Designing an antibody Fv against YlqD

The target is the uncharacterized Bacillus subtilis protein YlqD: MQIIHRVAVMQVLTERSKEKLLASFAEKKQMLERECSQLYFQLRKHEKEQQNPNMIEQFKKAIEKRKDDIKIIDFQIAQVHTLPLGSELKEKEVDALLTIEAGDDWHEKTAANTIVIKDGKVIEIRQR

The starting heavy chain (HC) and light chain (LC), each numbered sequentially, are: VH: QITLKESGPTLVKPTQTLTLTCTVSGFDMTSYLFHWIRQPPGKALEWLGVIHNKGYKEYNAAFMSRLTITKDNSKNQVVLTMNNMDPVDTATYYCARHAALKMIIDYWGQGTLVTVSS VL: DIQMTQSPSSLSASVGDRVTITCKASQDILFNLAWYQQKPGKAPKLLIYDADSRFTGVPDRFSGSGYGTDFTFTISSLQPEDIATYFCQQDYETPYTFGQGTKLEIK

All structures and binding outcomes here are predictions, with no affinity measurements behind them.

What does HC A100L/L101E with LC D91Y do, given that both HC residues, in CDR-H3, rest against target F75 and LC D91 has no steady partner? Computed binding goes up, and this variant becomes the baseline. HC L100 still meets F75, while HC E101 and LC Y91 make no lasting contact. Leucine may cover the aromatic ring better than alanine, though no substitution is tested alone.

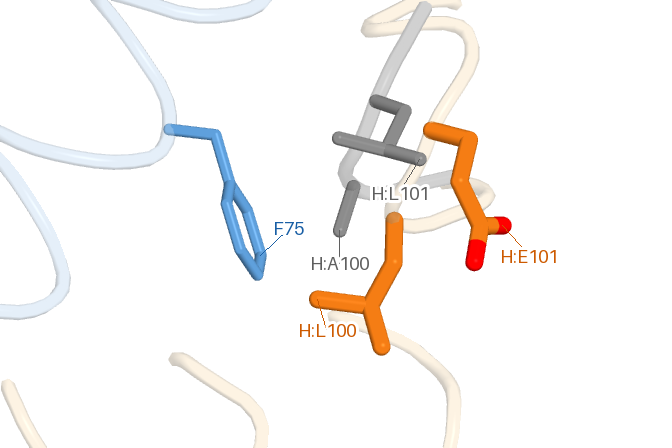
HC A100L/L101E beside target F75, with old side chains gray, new ones orange and target residues blue. Throughout, dashed lines are the polar contacts of just the one model drawn; the text follows the consensus of the predictions, so the two can differ.

What about HC K54G/E58R with LC Y92K/T94L? HC K54 lies against target T82, LC Y92 hydrogen-bonds to target E33, and the other two lack steady contacts. The modelled interaction gets weaker, so the baseline stays. HC G54 and LC K92 only graze the target, and HC H52 loses target A78, although LC D50 gains a backbone hydrogen bond to target K67. The cost could lie in this looser fit or in indirect effects of HC R58 and LC L94.

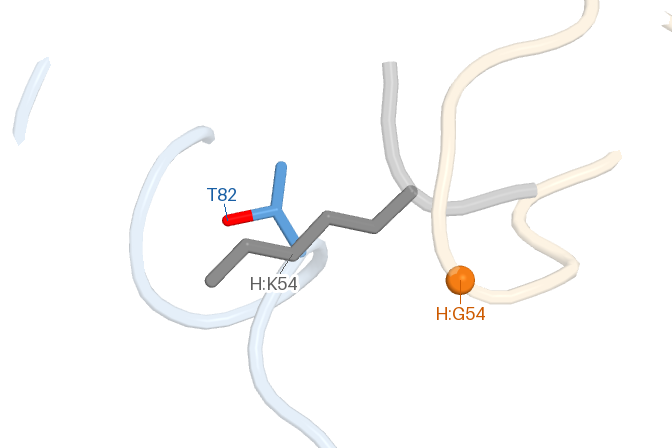
HC K54G beside target T82.

HC H52, in CDR-H2, touches target A78, while HC E101 has no stable partner, so how does HC H52Y/E101R fare? It comes out behind in the prediction and is dropped. HC Y52 still meets A78 and HC R101 reaches target F75, so the contacts do not explain the decline.

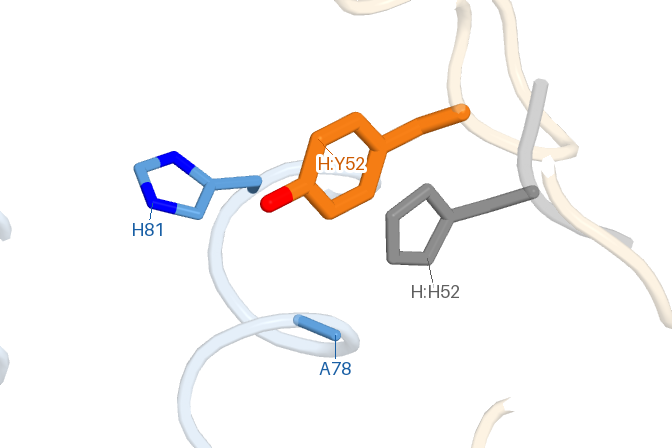
HC H52Y with target A78 and H81.

What follows from HC K54N/L100P with LC S53D, when the HC residues touch target T82 and F75, respectively, and LC S53 has no regular contact? Computed binding goes down sharply, and the baseline holds. The antibody can no longer be placed reliably. Proline may distort CDR-H3, and aspartate may be unwelcome near the acidic target residues facing CDR-L2.

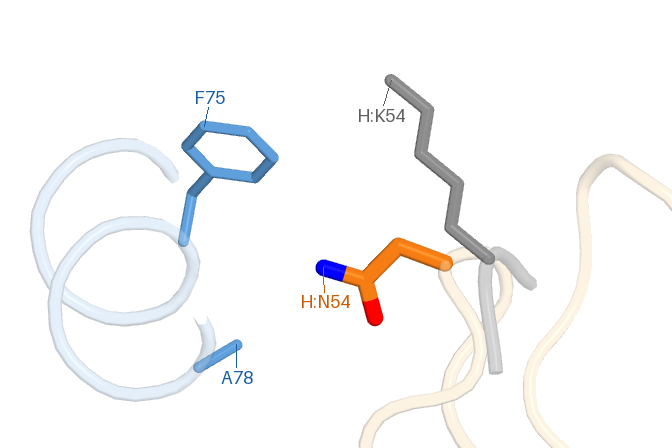
HC K54N, shown with target F75 and A78.

HC M103 lies against target K71, and LC L30 and Y92 both meet target E33. What happens with HC M103E and LC L30K/Y92K? The modelled interface deteriorates severely, and the variant is set aside. No dependable binding geometry emerges. The new charges look complementary on paper, but may not repay the loss of three packing side chains at once.

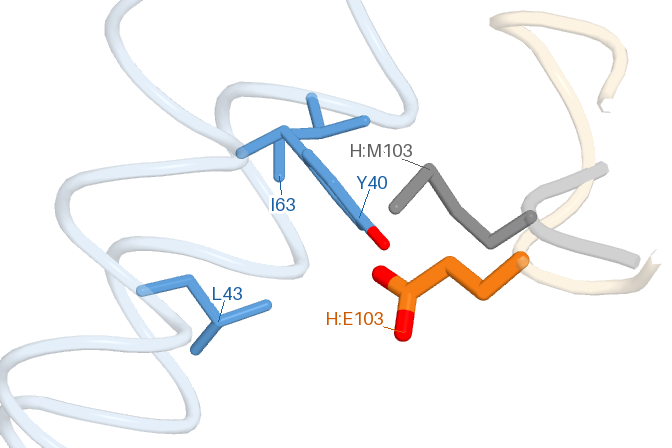
HC M103E, shown with target Y40, L43 and I63.

How does HC H52Q/N53H/Y56L with LC F31I compare? HC H52 and Y56 contact target A78 and H81, HC N53 brushes target Q79, and LC F31 sits against target C36 and K67. This variant falls far behind in the prediction and is not kept. Its placement is too uncertain to read contacts from. Flat aromatic rings may fit these helical surfaces better than branched side chains, but any of the four substitutions could contribute.

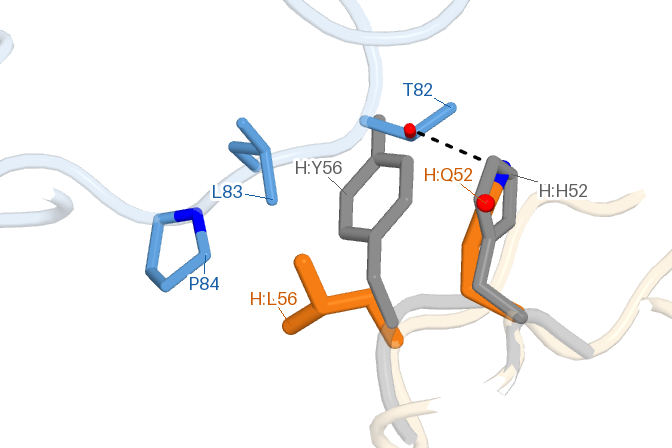
HC H52Q/Y56L, shown with target T82, L83 and P84.

And HC H52D/Y56T with LC D50W, which changes the same partners of target A78 and H81, along with an aspartate salt-bridged to target K71? The modelled interaction gets much weaker, leaving the baseline in place. There is no trustworthy arrangement of the complex. Tryptophan cannot form the salt bridge, a plausible cost on top of losing two CDR-H2 rings.

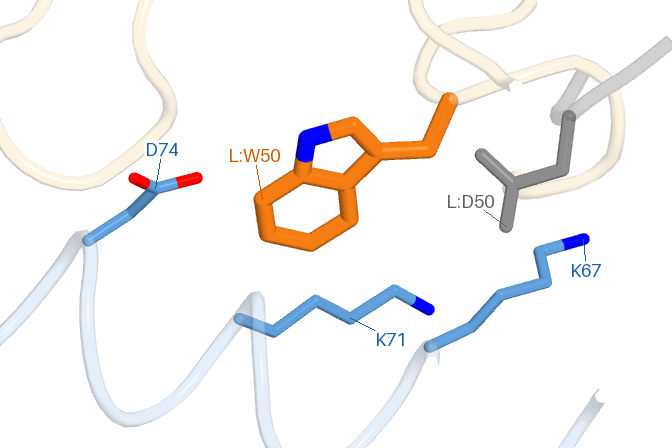
LC D50W with target K67, K71 and D74.

What does HC E101R/M103S bring, replacing a glutamate with no steady contact and the methionine against target K71? Computed binding stays about level, and the variant is not adopted. HC R101 meets target F75, but HC S103 only skims K71. HC H52 also loses target A78, and LC D52 loses its salt bridge to target K67, so gains and losses may cancel.

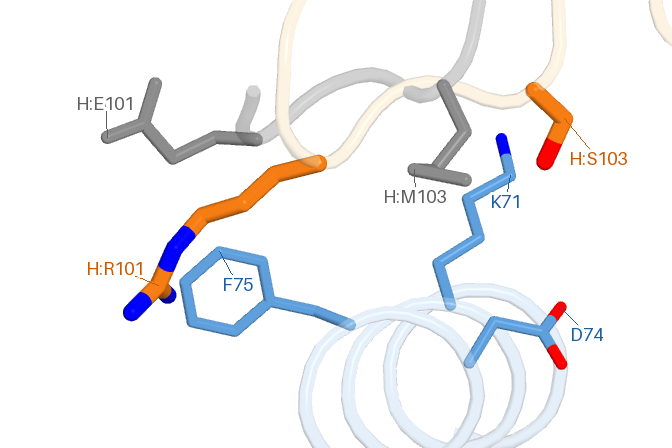
HC E101R/M103S with target K71, D74 and F75.

Neither HC E101 nor LC S53 touches the target consistently, so what comes of HC E101R with LC S53R? The modelled interface improves, and both substitutions enter the baseline. LC R53 forms salt bridges with target E64 and D68 and lies along target K67, to which LC D50 gains a backbone hydrogen bond. HC R101 has no steady contact here. The likelier contributor is therefore LC R53, long enough to reach two acids one helical turn apart, though it is not tested alone.

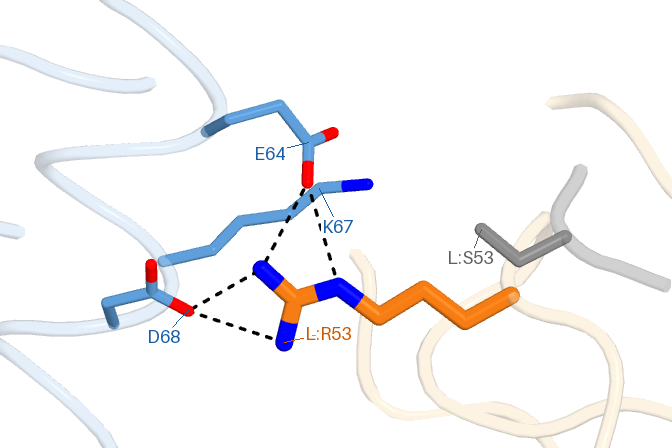
LC S53R with target E64, K67 and D68.

Where does HC N53T/K102W with LC L30H/D52R land? HC N53 grazes target T82, HC K102 has a backbone hydrogen bond to target K71, LC L30 touches target E33, and LC D52 pairs with target K67 while close to target E64. Computed binding drops steeply, so the baseline is unchanged. The model offers no reliable placement. Arginine at LC 52 may turn attraction to K67 into repulsion, and the bulky tryptophan could disturb CDR-H3.

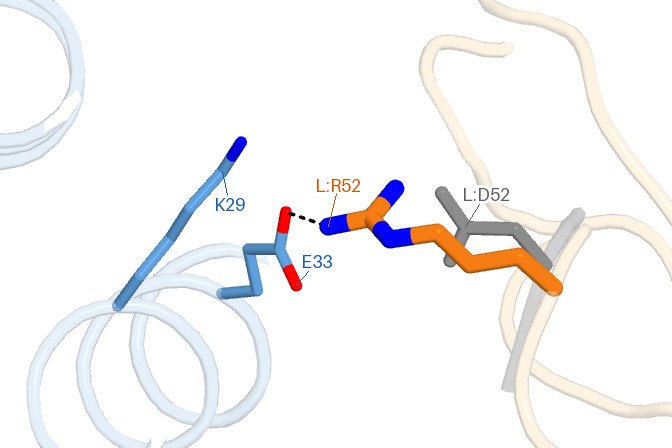
LC D52R, shown with target K29 and E33.

What is the effect of HC K54Q/L100F/M103H, where the lysine touches target T82, the leucine F75, and the methionine both D74 and F75? The prediction is roughly a tie, and the baseline remains. HC Q54 keeps T82, HC F100 spreads across target F75, A78 and T82, and HC H103 retains only D74. Wider coverage at one position may offset narrower coverage at another.

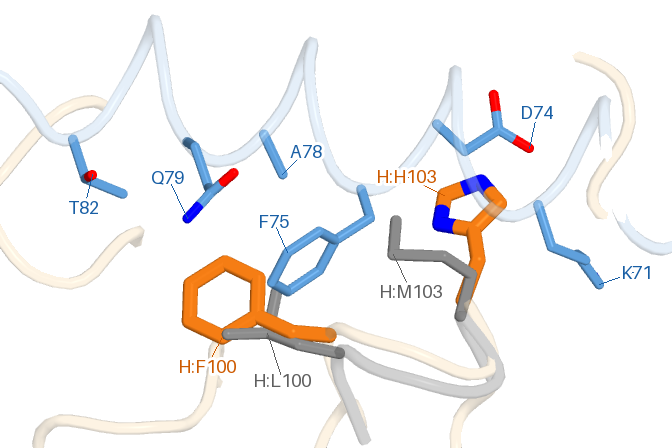
HC L100F/M103H with target D74, F75, A78 and T82.

How about HC N53P/L100M/M103S, which alters a light contact with target T82 and those same partners of F75 and D74? The modelled interaction is about as strong as before, and the variant is not carried forward. HC P53 rests on T82, HC M100 spans target F75, A78 and Q79, and HC S103 touches target K71 and hydrogen-bonds to D74. LC D50 loses its backbone hydrogen bond to target K67, perhaps balancing these additions.

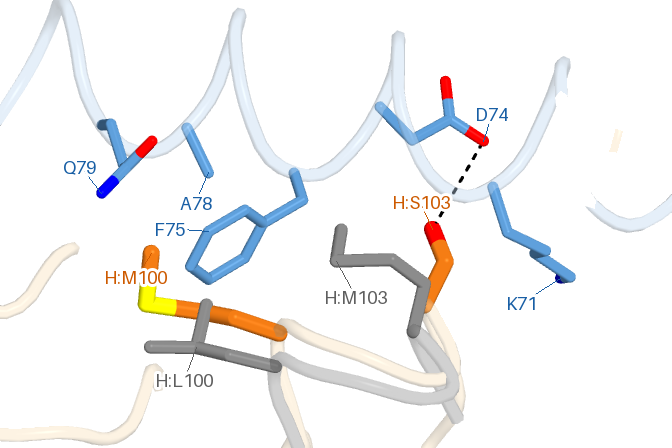
HC L100M/M103S with target K71, D74, F75, A78 and Q79.

What if HC K54G/L100M/M103S is combined with LC Y92K? In the baseline, the HC residues cover target T82, F75 and D74, while LC Y92 only brushes target E33. This variant comes out ahead in the prediction and becomes the baseline. LC K92 forms a salt bridge with E33, HC M100 spans target F75, A78 and Q79, HC S103 meets D74, and HC G54 skims target H81 and T82. The salt bridge plausibly helps, but each substitution has already appeared in a level or losing variant, so the combination seems to matter.

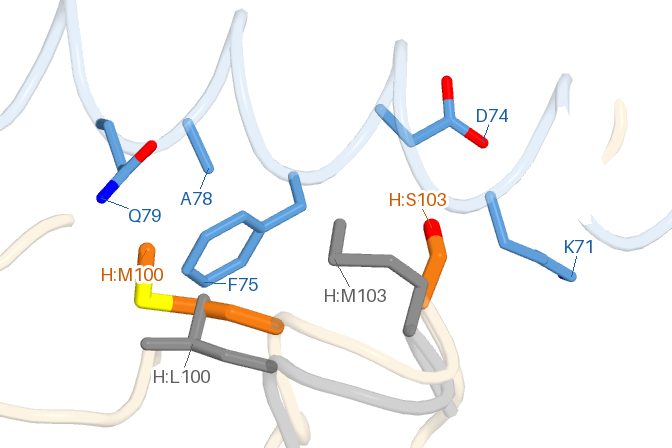
HC L100M/M103S beside target K71, D74, F75, A78 and Q79.

What results from HC L33M/R101W with LC F31E/K92N? HC L33 grazes target A78, HC R101 now touches target F75, LC F31 sits against target C36, K67 and I70, and LC K92 pairs with target E33. The modelled interface deteriorates greatly, and the baseline stands. With no credible placement to inspect, the loss of the phenylalanine's packing and the lysine's salt bridge is only a likely explanation.

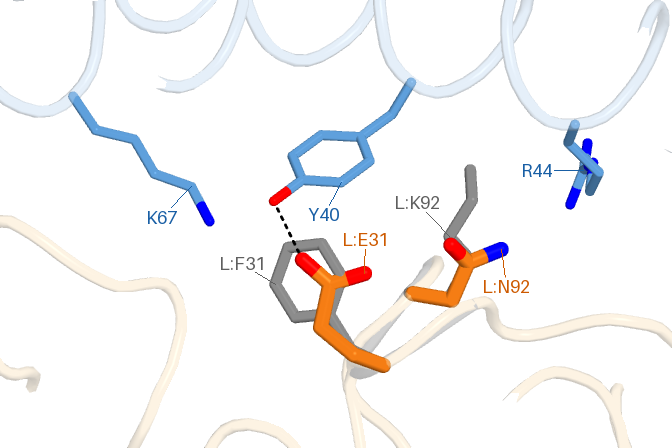
LC F31E/K92N, shown with target Y40, R44 and K67.

The best design overall, far ahead of the start in predicted binding, carries HC K54G/A100M/L101R/M103S and LC S53R/D91Y/Y92K: VH: QITLKESGPTLVKPTQTLTLTCTVSGFDMTSYLFHWIRQPPGKALEWLGVIHNGGYKEYNAAFMSRLTITKDNSKNQVVLTMNNMDPVDTATYYCARHAMRKSIIDYWGQGTLVTVSS VL: DIQMTQSPSSLSASVGDRVTITCKASQDILFNLAWYQQKPGKAPKLLIYDADRRFTGVPDRFSGSGYGTDFTFTISSLQPEDIATYFCQQYKETPYTFGQGTKLEIK

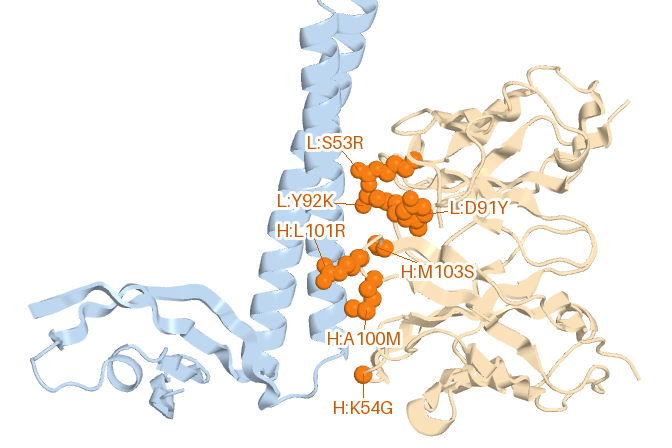
The final complex, with the target pale blue, the binder pale orange and side chains that differ from the start as orange spheres.

On the heavy chain, the predictions favor a sizeable nonpolar residue at HC 100, such as methionine across target F75, A78 and Q79. Beside it, HC R101 touches F75, HC K102 makes a backbone hydrogen bond to target K71, and a small polar serine suffices at HC 103 against target D74. They also favor keeping the rings of HC H52 and Y56 against target H81.

On the light chain, they favor matched charges: LC R53 for target E64 and D68, LC D50 and D52 for target K71 and K67, and, in suitable company, LC K92 for target E33. Packing comes from LC L30 on E33 and aromatic LC F31 on target C36, K67 and I70. The framework residue LC Y67, never varied, covers target C36, S37 and Y40 and hydrogen-bonds to S37.

The predictions argue against proline at HC 100, removing the CDR-L2 aspartates, and giving up the rings at HC 56 or LC 31, though each warning comes from variants with several substitutions.